Scientist: The target is a DUF192 domain-containing protein from a Gemmatimonadota bacterium.

Target sequence: MKIVHWPFTIILAIGSVLGTARDSRFVAQSSLTQVGTALVILDNDTITAEVAATSEERSKGLMDREEVPDGTGMLFTFEREAMRTFWMQDTLVDLDIAFLDASMTIIDIQEMESGSSQIYESSGPAKFALEVPKGWFAEHHIMIGSRAKIVFL

Starting minibinder sequence: QLNLKFDPHGNEEAEEYMEKLKGLGKEELKKQFEEGRKQLEEMVKNAKDPEEKKVLEKMLAFYIAIEKHEMKKADAQ

The predicted pose of the binder on its target:
Amino acid sequence: MKIVHWPFTIILAIGSVLGTARDSRFVAQSSLTQVGTALVILDNDTITAEVAATSEERSKGLMDREEVPDGTGMLFTFEREAMRTFWMQDTLVDLDIAFLDASMTIIDIQEMESGSSQIYESSGPAKFALEVPKGWFAEHHIMIGSRAKIVFL
Amino acid sequence: QLNLKFDPHGNEEAEEYMEKLKGLGKEELKKQFEEGRKQLEEMVKNAKDPEEKKVLEKMLAFYIAIEKHEMKKADAQ
């Protein structure tokens, strides 16, 4: 059998390995001590971002939000650089996304359509992803190669 | 009873799966996705717990989206 593991591997791993609800120490520590907001500073502009650092927070994302105010967004954080995939199912607003490497440099910017079933894959390994309202990067002249400073509050 | 969680945003197991698919020819890739989709469809059909079924349906939708993405890349080669 050649490579039909992913759907079943995820189910088996969650079911047999201590799930997030079972290991409340990690989830509770994230919920109790995790900084839920970060300032993402790009040149002279700042996004006040909610932080999604756990699987549950990332899965929820900006789902079901009817608006994302200008100057706000969501910062997805990961433990390591890797190719990233994002999906806009159940997201009600158009967003733009920037993928950042471990040096906090933007390596890729994509426009994402609300409710799209399209996969948005990063163009290279990313450790962070920043979602903002559609047009924000262009309006503020933020481009690939821009370097962010991230301040966790 | 299973504590199923599925994270479509930056899902590292999905990303690892896509990495393992690199190097497959277009026909092998198509067969891989057809087998995986059918298995996941069967799981959705047989799920009796509403919460489990909802998670499996989201996984199936995401798997189909991955299939479309990877097949589109394969067609471009």

Colleague: All structures and outcomes here are model predictions, untested by experiment.

Scientist: The first trial makes two binder replacements, p.Asp7Tyr and p.Tyr17Phe. Loop residue Asp7 hydrogen-bonds to the backbone of target Ser59, and Tyr17 in helix 1 rests against target Trp6. What happens?

Colleague: The pair is favored by the calculation and becomes the incumbent, the design that further replacements build on. Tyr7 lies against target Glu56 and Ser59, with a backbone hydrogen bond to the latter, while Phe17 keeps the Trp6 contact. Binder Glu12 also gains a salt bridge to target Arg58. The added ring may cover more surface, but neither replacement is tested alone.

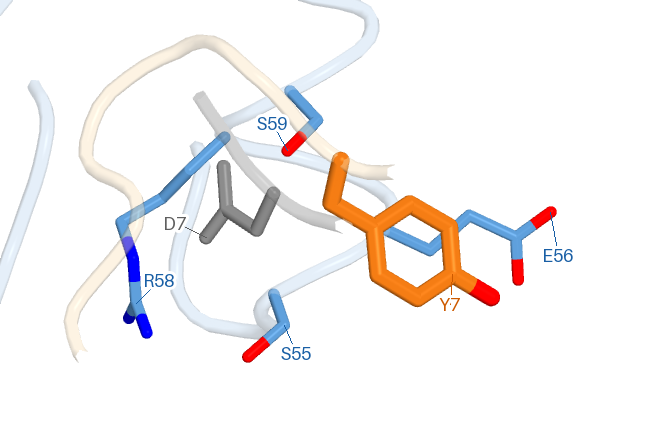
The p.Asp7Tyr site, with the old side chain gray, the new one orange, and target Ser55, Glu56, Arg58 and Ser59 blue. The close-ups each come from a single predicted structure, whose polar contacts are dashed; the text follows the consensus of the predictions, so the two can differ.

Scientist: What about p.Gly10Tyr? This loop glycine shares a backbone hydrogen bond with target Thr85.

Colleague: It comes out ahead in the prediction and is kept. Tyr10 trades that bond for one to target Arg84 and settles against target Arg58, Phe78 and Phe86. It probably fills a partly aromatic pocket that glycine leaves empty, outweighing a lost salt bridge between binder Glu12 and target Arg84.

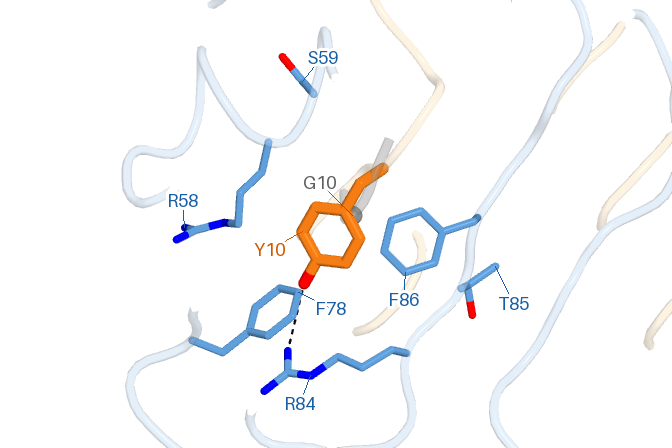
The p.Gly10Tyr site with target Arg58, Phe78, Arg84, Thr85 and Phe86.

Scientist: In the same loop, take p.Pro8Lys with p.His9Tyr. Pro8 touches target Trp87. His9 nestles among target Met63, Phe76 and Phe86 and hydrogen-bonds to Ser59, Trp87, Thr91 and Glu131.

Colleague: That is a far poorer predicted binder. The pose shifts, and Lys8 moves to target Gln89 and Asp90. Of histidine's hydrogen bonds, Tyr9 retains only the backbone link to target Ser59. Tyrosine may be too large for that polar network, and losing proline may also loosen the loop.

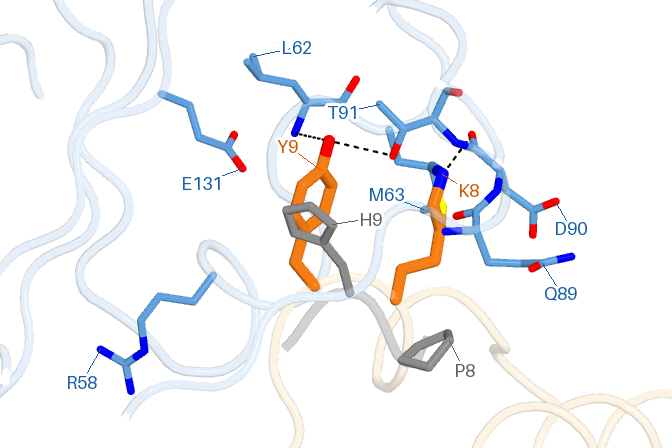
The p.Pro8Lys and p.His9Tyr sites with target Met63, Gln89, Asp90, Thr91 and Glu131.

Scientist: In helix 3, Tyr63 leans on target Trp6. How does p.Tyr63Gln fare?

Colleague: The prediction is about level, so the incumbent stays. In a shifted pose, Gln63 touches target Trp6 and Phe8. An aromatic ring seems dispensable here.

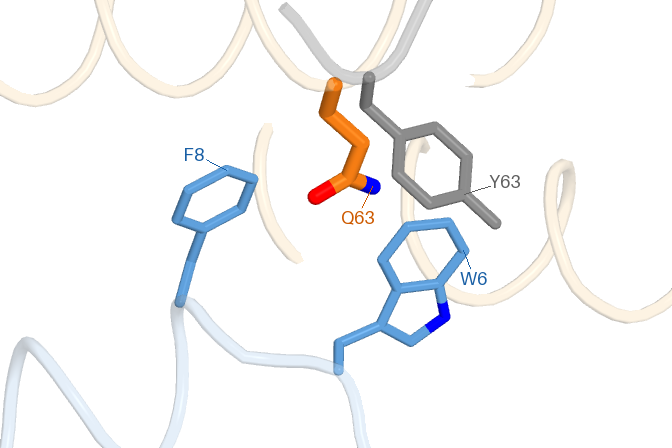
The p.Tyr63Gln site with target Trp6 and Phe8.

Scientist: Next are p.Asn3Lys and p.Gln39Glu. Loop residue Asn3 grazes target Gly15 and Ser16, and Gln39 in helix 2 only brushes target His5 and Phe8.

Colleague: The predicted effect is neutral, and neither is kept. Neither new side chain holds a lasting contact with the target, so the added charges probably have little to act on.

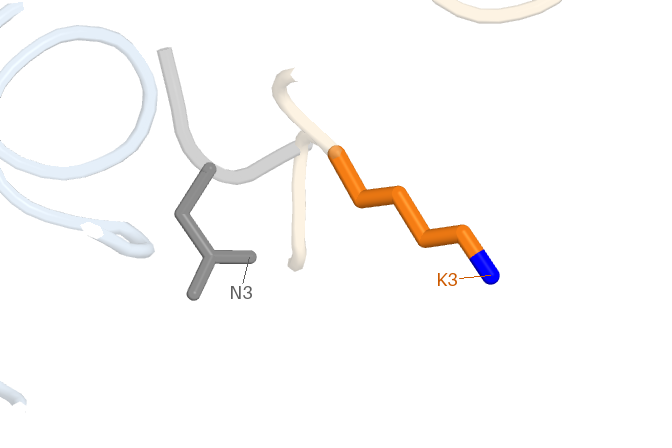
The p.Asn3Lys site, with the old binder overlaid on the new pose and no target residue near enough to draw.

Scientist: How about p.Tyr10Phe with p.Phe17Met? Tyr10 occupies its pocket and bonds to target Arg84, while Phe17 covers target Val4 and Trp6.

Colleague: The calculation disfavors the pair. Phe10 keeps the pocket contacts but, without a hydroxyl, loses the hydrogen bond. Met17 finds no stable partner, and the pose moves. Either the missing bond or the lost hydrophobic packing could be responsible.

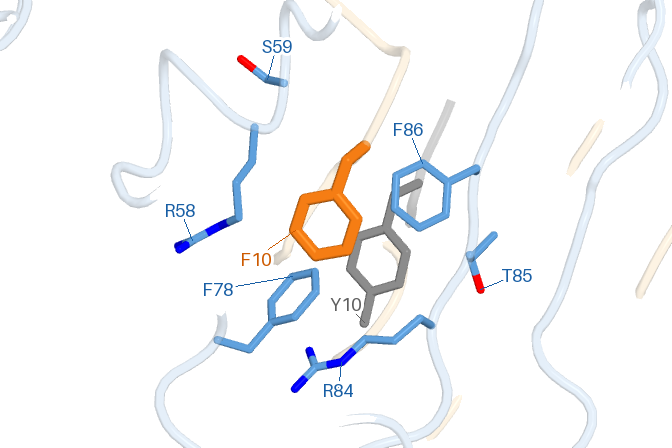
The p.Tyr10Phe site with target Arg58, Phe78, Arg84 and Phe86.

Scientist: Consider p.Leu2Ser and p.Ala65Gly. Loop residue Leu2 has no regular target contact, and Ala65 in helix 3 sits against target Trp87 and Ile119.

Colleague: Together they are predicted to diminish binding sharply. Ser2 remains unengaged, and Gly65 scarcely reaches target Ile119. Glycine removes a packing methyl group and tends to destabilize helices, making it the likelier cause, though the trial does not isolate it.

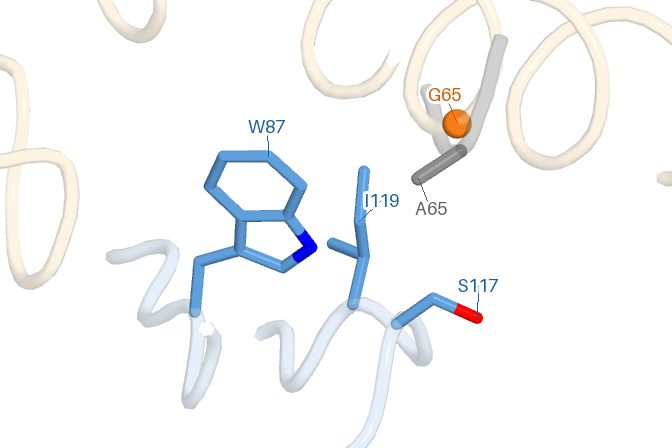
The p.Ala65Gly site with target Trp87, Ser117 and Ile119.

Scientist: Glu13 in helix 1 lies against target Pro7 and Ile10. What does p.Glu13Tyr do?

Colleague: It roughly ties in the prediction and is not adopted. The pose shifts and Tyr13 meets target Ala13 instead, apparently exchanging one modest contact patch for another.

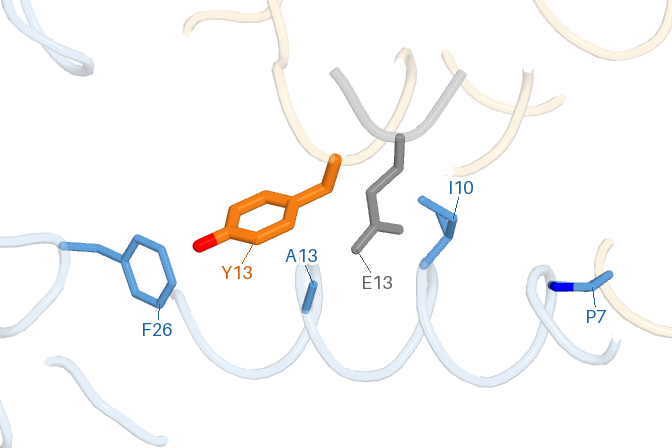
The p.Glu13Tyr site with target Pro7, Ile10, Ala13 and Phe26.

Scientist: And p.Tyr10Asp alone? The tyrosine contacts target Arg58, Phe78 and Phe86, besides bonding to Arg84.

Colleague: The predicted effect is negative. Asp10 touches the same three pocket residues and forms a salt bridge with target Arg58, but the Arg84 bond is gone. A short, charged side chain probably pays to shed water beside two phenylalanines, while covering them less well.

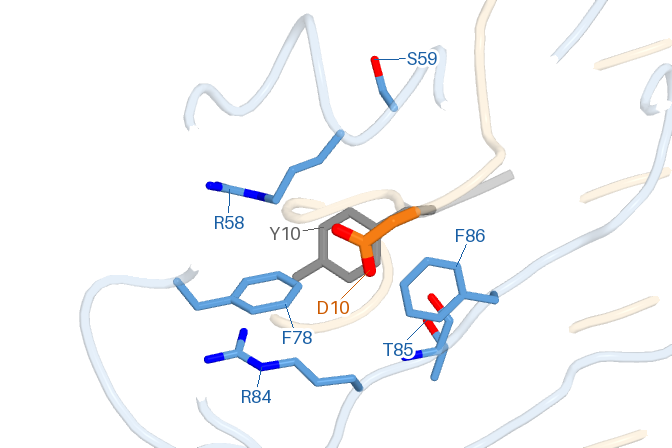
The p.Tyr10Asp site with target Arg58, Phe78, Arg84 and Phe86.

Scientist: Now p.Tyr10Gln changes that same pocket residue, alongside p.Phe62Tyr. Phe62, in helix 3, touches target Trp6, Trp87 and Ile119.

Colleague: This is a better predicted binder, and both replacements enter the incumbent. Gln10 keeps the three pocket contacts and hydrogen-bonds to target Arg58, while Tyr62 retains the phenylalanine's partners. Binder Glu12 also reaches target Phe78. Glutamine, like tyrosine, offers packing and hydrogen bonding without a charge, which may suit the pocket, but the credit cannot be divided between the two replacements.

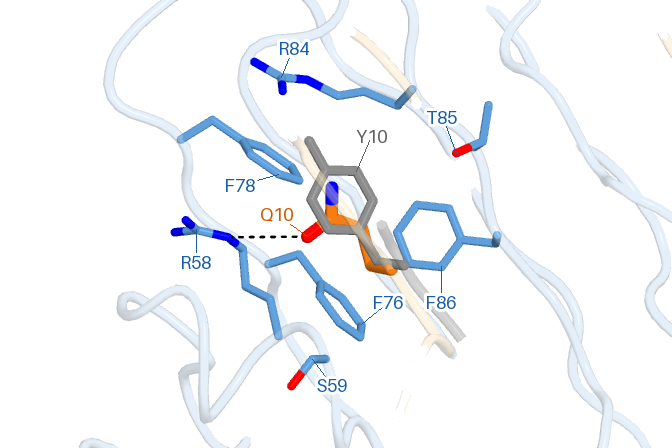
The p.Tyr10Gln site with target Arg58, Phe76, Phe78 and Phe86.

Scientist: What of p.Leu4His with p.Glu15Thr? Loop residue Leu4 has no consistent partner. Glu15 in helix 1 forms a salt bridge with target Arg84 and bonds to the backbone of target Thr85.

Colleague: They come out behind in the prediction. His4 only skims target Leu18, and Thr15 hardly reaches target Met83 and Thr85. Threonine is shorter and uncharged, so losing both polar links is the likely cost. A new salt bridge from binder Glu19 to target Arg80 apparently does not compensate.

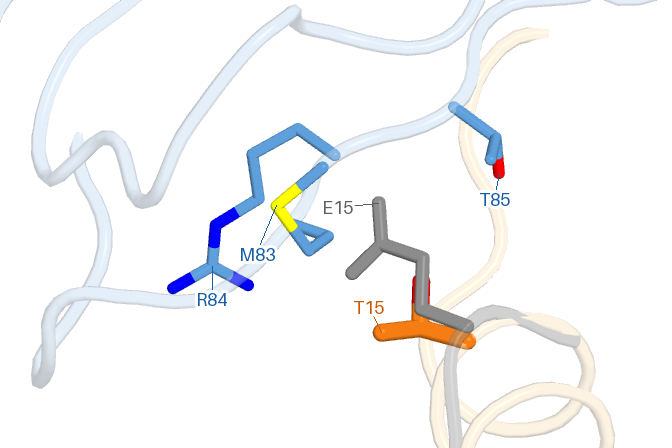
The p.Glu15Thr site with target Met83, Arg84 and Thr85.

Scientist: Then come p.Gln10Gly and p.Met18Lys. Gln10 sits in the pocket bonded to target Arg58, and Met18 in helix 1 rests on target Thr85.

Colleague: The calculation strongly disfavors them. Gly10 recovers its backbone bond to target Thr85 but vacates the pocket. Lys18 bonds to target Thr85 and pairs with Glu121, while the pose shifts and binder Tyr7 loses its hold on target Lys60 and Met63. The empty pocket probably hurts, given the earlier glycine comparison, and lysine may contribute.

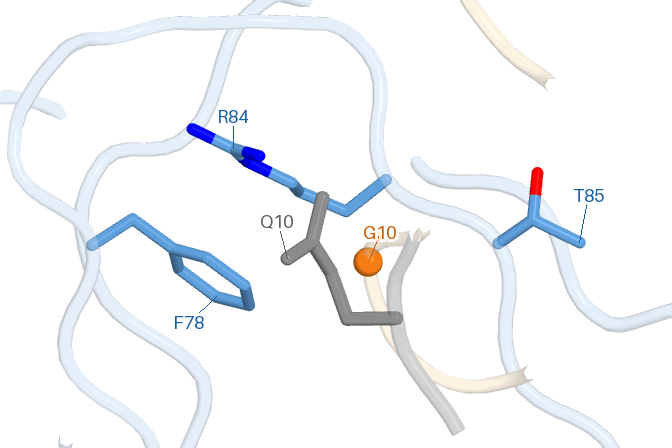
The p.Gln10Gly site with target Phe78, Arg84 and Thr85, the old binder overlaid on the new pose.

Scientist: How do p.Leu4Arg and p.Glu19Ser fare? In the incumbent, neither the loop's Leu4 nor helix 1's Glu19 reliably touches the target.

Colleague: Predicted binding is essentially unchanged, so the incumbent stands. Arg4 and Ser19 also stay free of the target, which probably explains the tolerance.

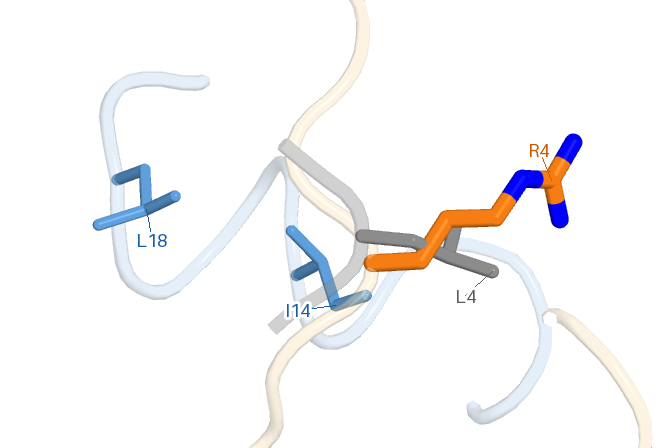
The p.Leu4Arg site with target Ile14 and Leu18.

Scientist: In helix 3, take p.Ala61Tyr with p.His69Asn. Ala61 abuts target Trp87, while His69 touches target Ile119 and hydrogen-bonds to Glu121.

Colleague: The predicted effect is strongly negative. The binder cannot be placed reliably, so there are no new contacts to interpret. Tyrosine might crowd target Trp87, and asparagine might fall short of Glu121, but both ideas are conjecture.

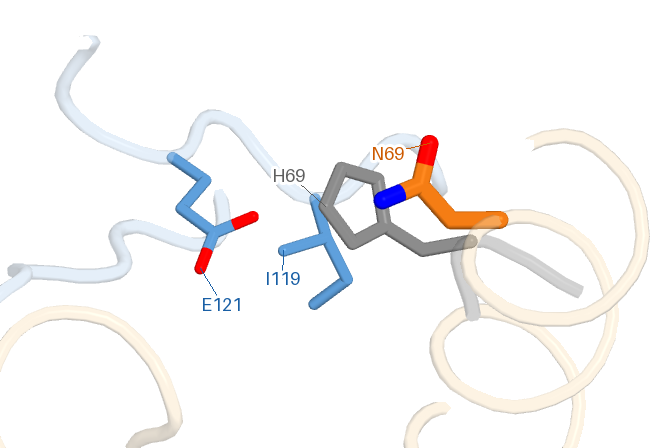
The p.His69Asn site with target Ile119 and Glu121, the variant overlaid on the earlier design's pose.

Scientist: What about p.Gln10Asp with p.Met18Arg? Again, Gln10 starts against target Arg58, Phe78 and Phe86, and Met18 against target Thr85.

Colleague: This variant falls far behind in the prediction. Asp10 forms a salt bridge with target Arg58 and touches Ser55, while Arg18 pairs with target Glu121. However, the pose shifts, Asp10 leaves both phenylalanines, and binder Tyr7 loses target Ser59 and Lys60. The new charge pairs seem a poor exchange for a well-seated loop.

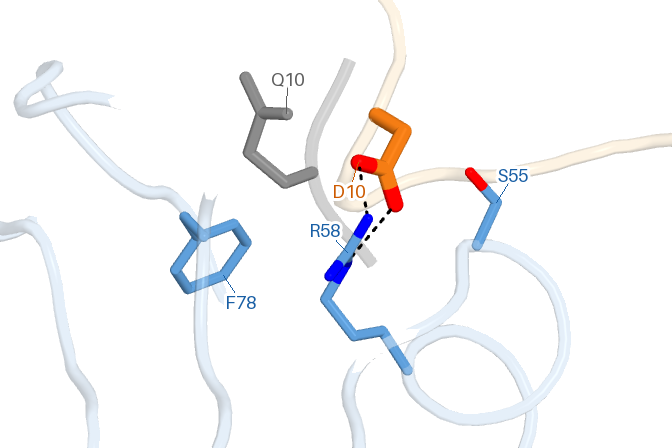
The p.Gln10Asp site with target Ser55, Arg58 and Phe78, the old binder overlaid on the new pose.

Scientist: Another trial combines p.Ala14Ser and p.Ala65Leu. Ala14 in helix 1 just brushes target Trp6, and Ala65 meets target Trp87 and Ile119.

Colleague: It is a much poorer predicted binder. Ser14 has no lasting contact, while Leu65 keeps alanine's partners and adds target Ser117. The pose moves, breaking the links from binder Gln10 to target Arg58 and from binder Glu12 to target Arg84. Leucine may wedge the surfaces apart, although serine could share the blame.

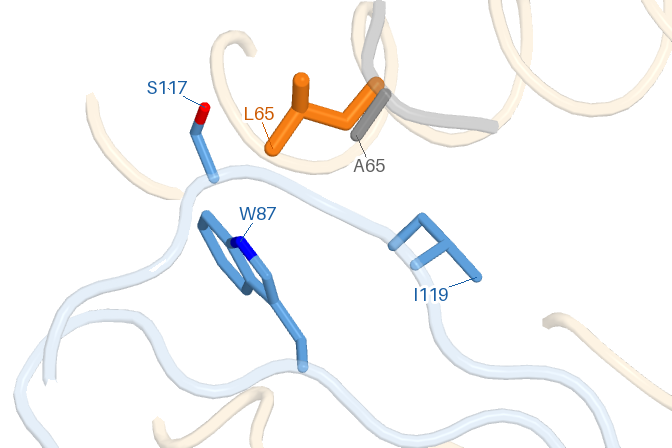
The p.Ala65Leu site with target Trp87, Ser117 and Ile119.

Scientist: And p.Ala14Asn by itself, at that light contact with target Trp6?

Colleague: It is predicted to diminish binding. Asn14 gains a hydrogen bond to target Thr85, but in the shifted pose binder Gln10 loses its bond to target Arg58, and binder Phe17 and Lys20 leave target Val4. There may be little room here for anything larger than alanine.

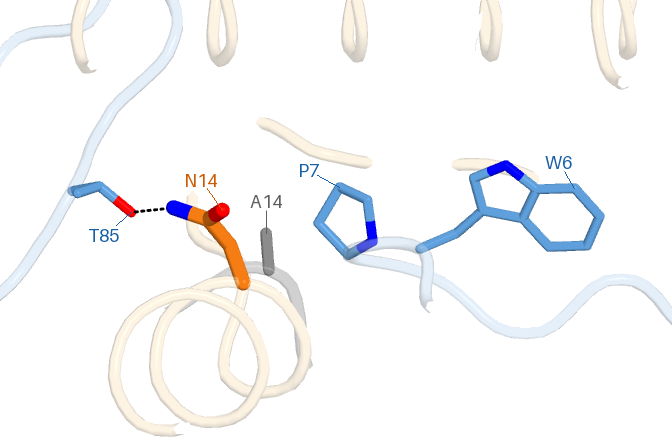
The p.Ala14Asn site with target Trp6, Pro7 and Thr85.

Scientist: What happens with p.Leu56Tyr and p.His69Arg in helix 3? Leu56 has no persistent target contact, and His69 engages target Ile119 and Glu121.

Colleague: The pair is disfavored by the calculation. Tyr56 stays unengaged, while Arg69 still touches target Ile119 and now forms a salt bridge with Glu121. These contacts do not explain the decline.

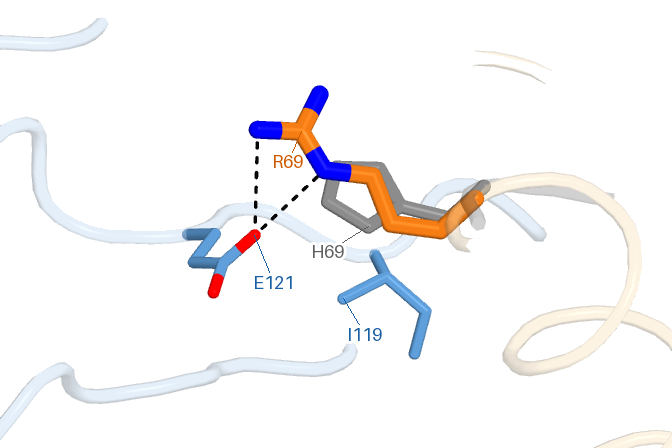
The p.His69Arg site with target Ile119 and Glu121.

Scientist: Glu70 in helix 3 sits near target Glu121, which is also negative. What does p.Glu70Met do?

Colleague: The calculation finds little difference, and the replacement is not kept. Met70 removes the like-charge pairing but gains no stable contact. The repulsion may be weak to begin with, perhaps screened by water.

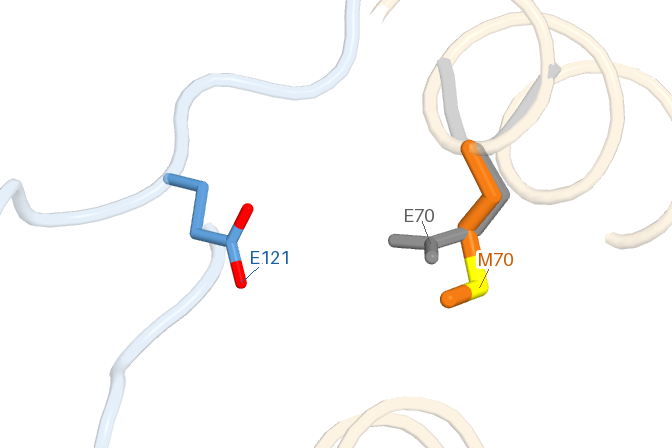
The p.Glu70Met site with target Glu121.

Scientist: Which design is best overall?

Colleague: The incumbent carrying p.Asp7Tyr, p.Gly10Gln (by way of tyrosine), p.Tyr17Phe and p.Phe62Tyr. It is a far better predicted binder than the starting design, with a confidently modelled interface.

Final sequence: QLNLKFYPHQNEEAEEFMEKLKGLGKEELKKQFEEGRKQLEEMVKNAKDPEEKKVLEKMLAYYIAIEKHEMKKADAQ

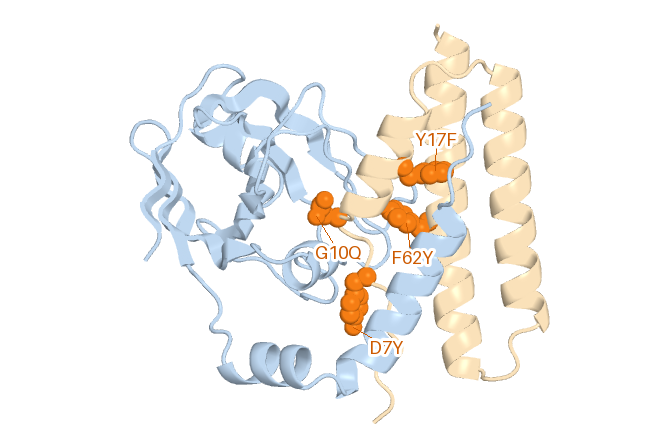
The whole final complex, with the target pale blue, the binder pale orange, and side chains that differ from the start as orange spheres.

Scientist: So what does this target want from a binder?

Colleague: The predictions favor a closely seated loop at binder positions 7 to 10. Tyr7 lies along target Ser59, Lys60 and Met63, Pro8 meets target Trp87, and His9 bonds to target Ser59, Trp87 and Glu131. Position 10 does best with an uncharged side chain that both packs and hydrogen-bonds, such as glutamine or tyrosine, beside target Arg58, Phe78 and Phe86.

In binder helix 1, they favor a small Ala14, an acidic Glu15 facing target Arg84, an aromatic residue 17 against target Val4 and Trp6, and an uncharged Met18. In helix 3, small Ala61 and Ala65 and aromatic Tyr62 cover the target's Trp87 and Ile119 patch, while His69 bonds to target Glu121. Many of these preferences rest on paired replacements, so they remain inferences.

The predictions argue against disturbing Pro8 and His9 together, glycine or aspartate at 10, positive charge at 18, and shrinking or enlarging Ala65. Replacements at peripheral binder positions such as 3, 19, 39 and 70 offer little, and a new salt bridge or hydrogen bond is no assurance of better predicted binding when it displaces existing packing.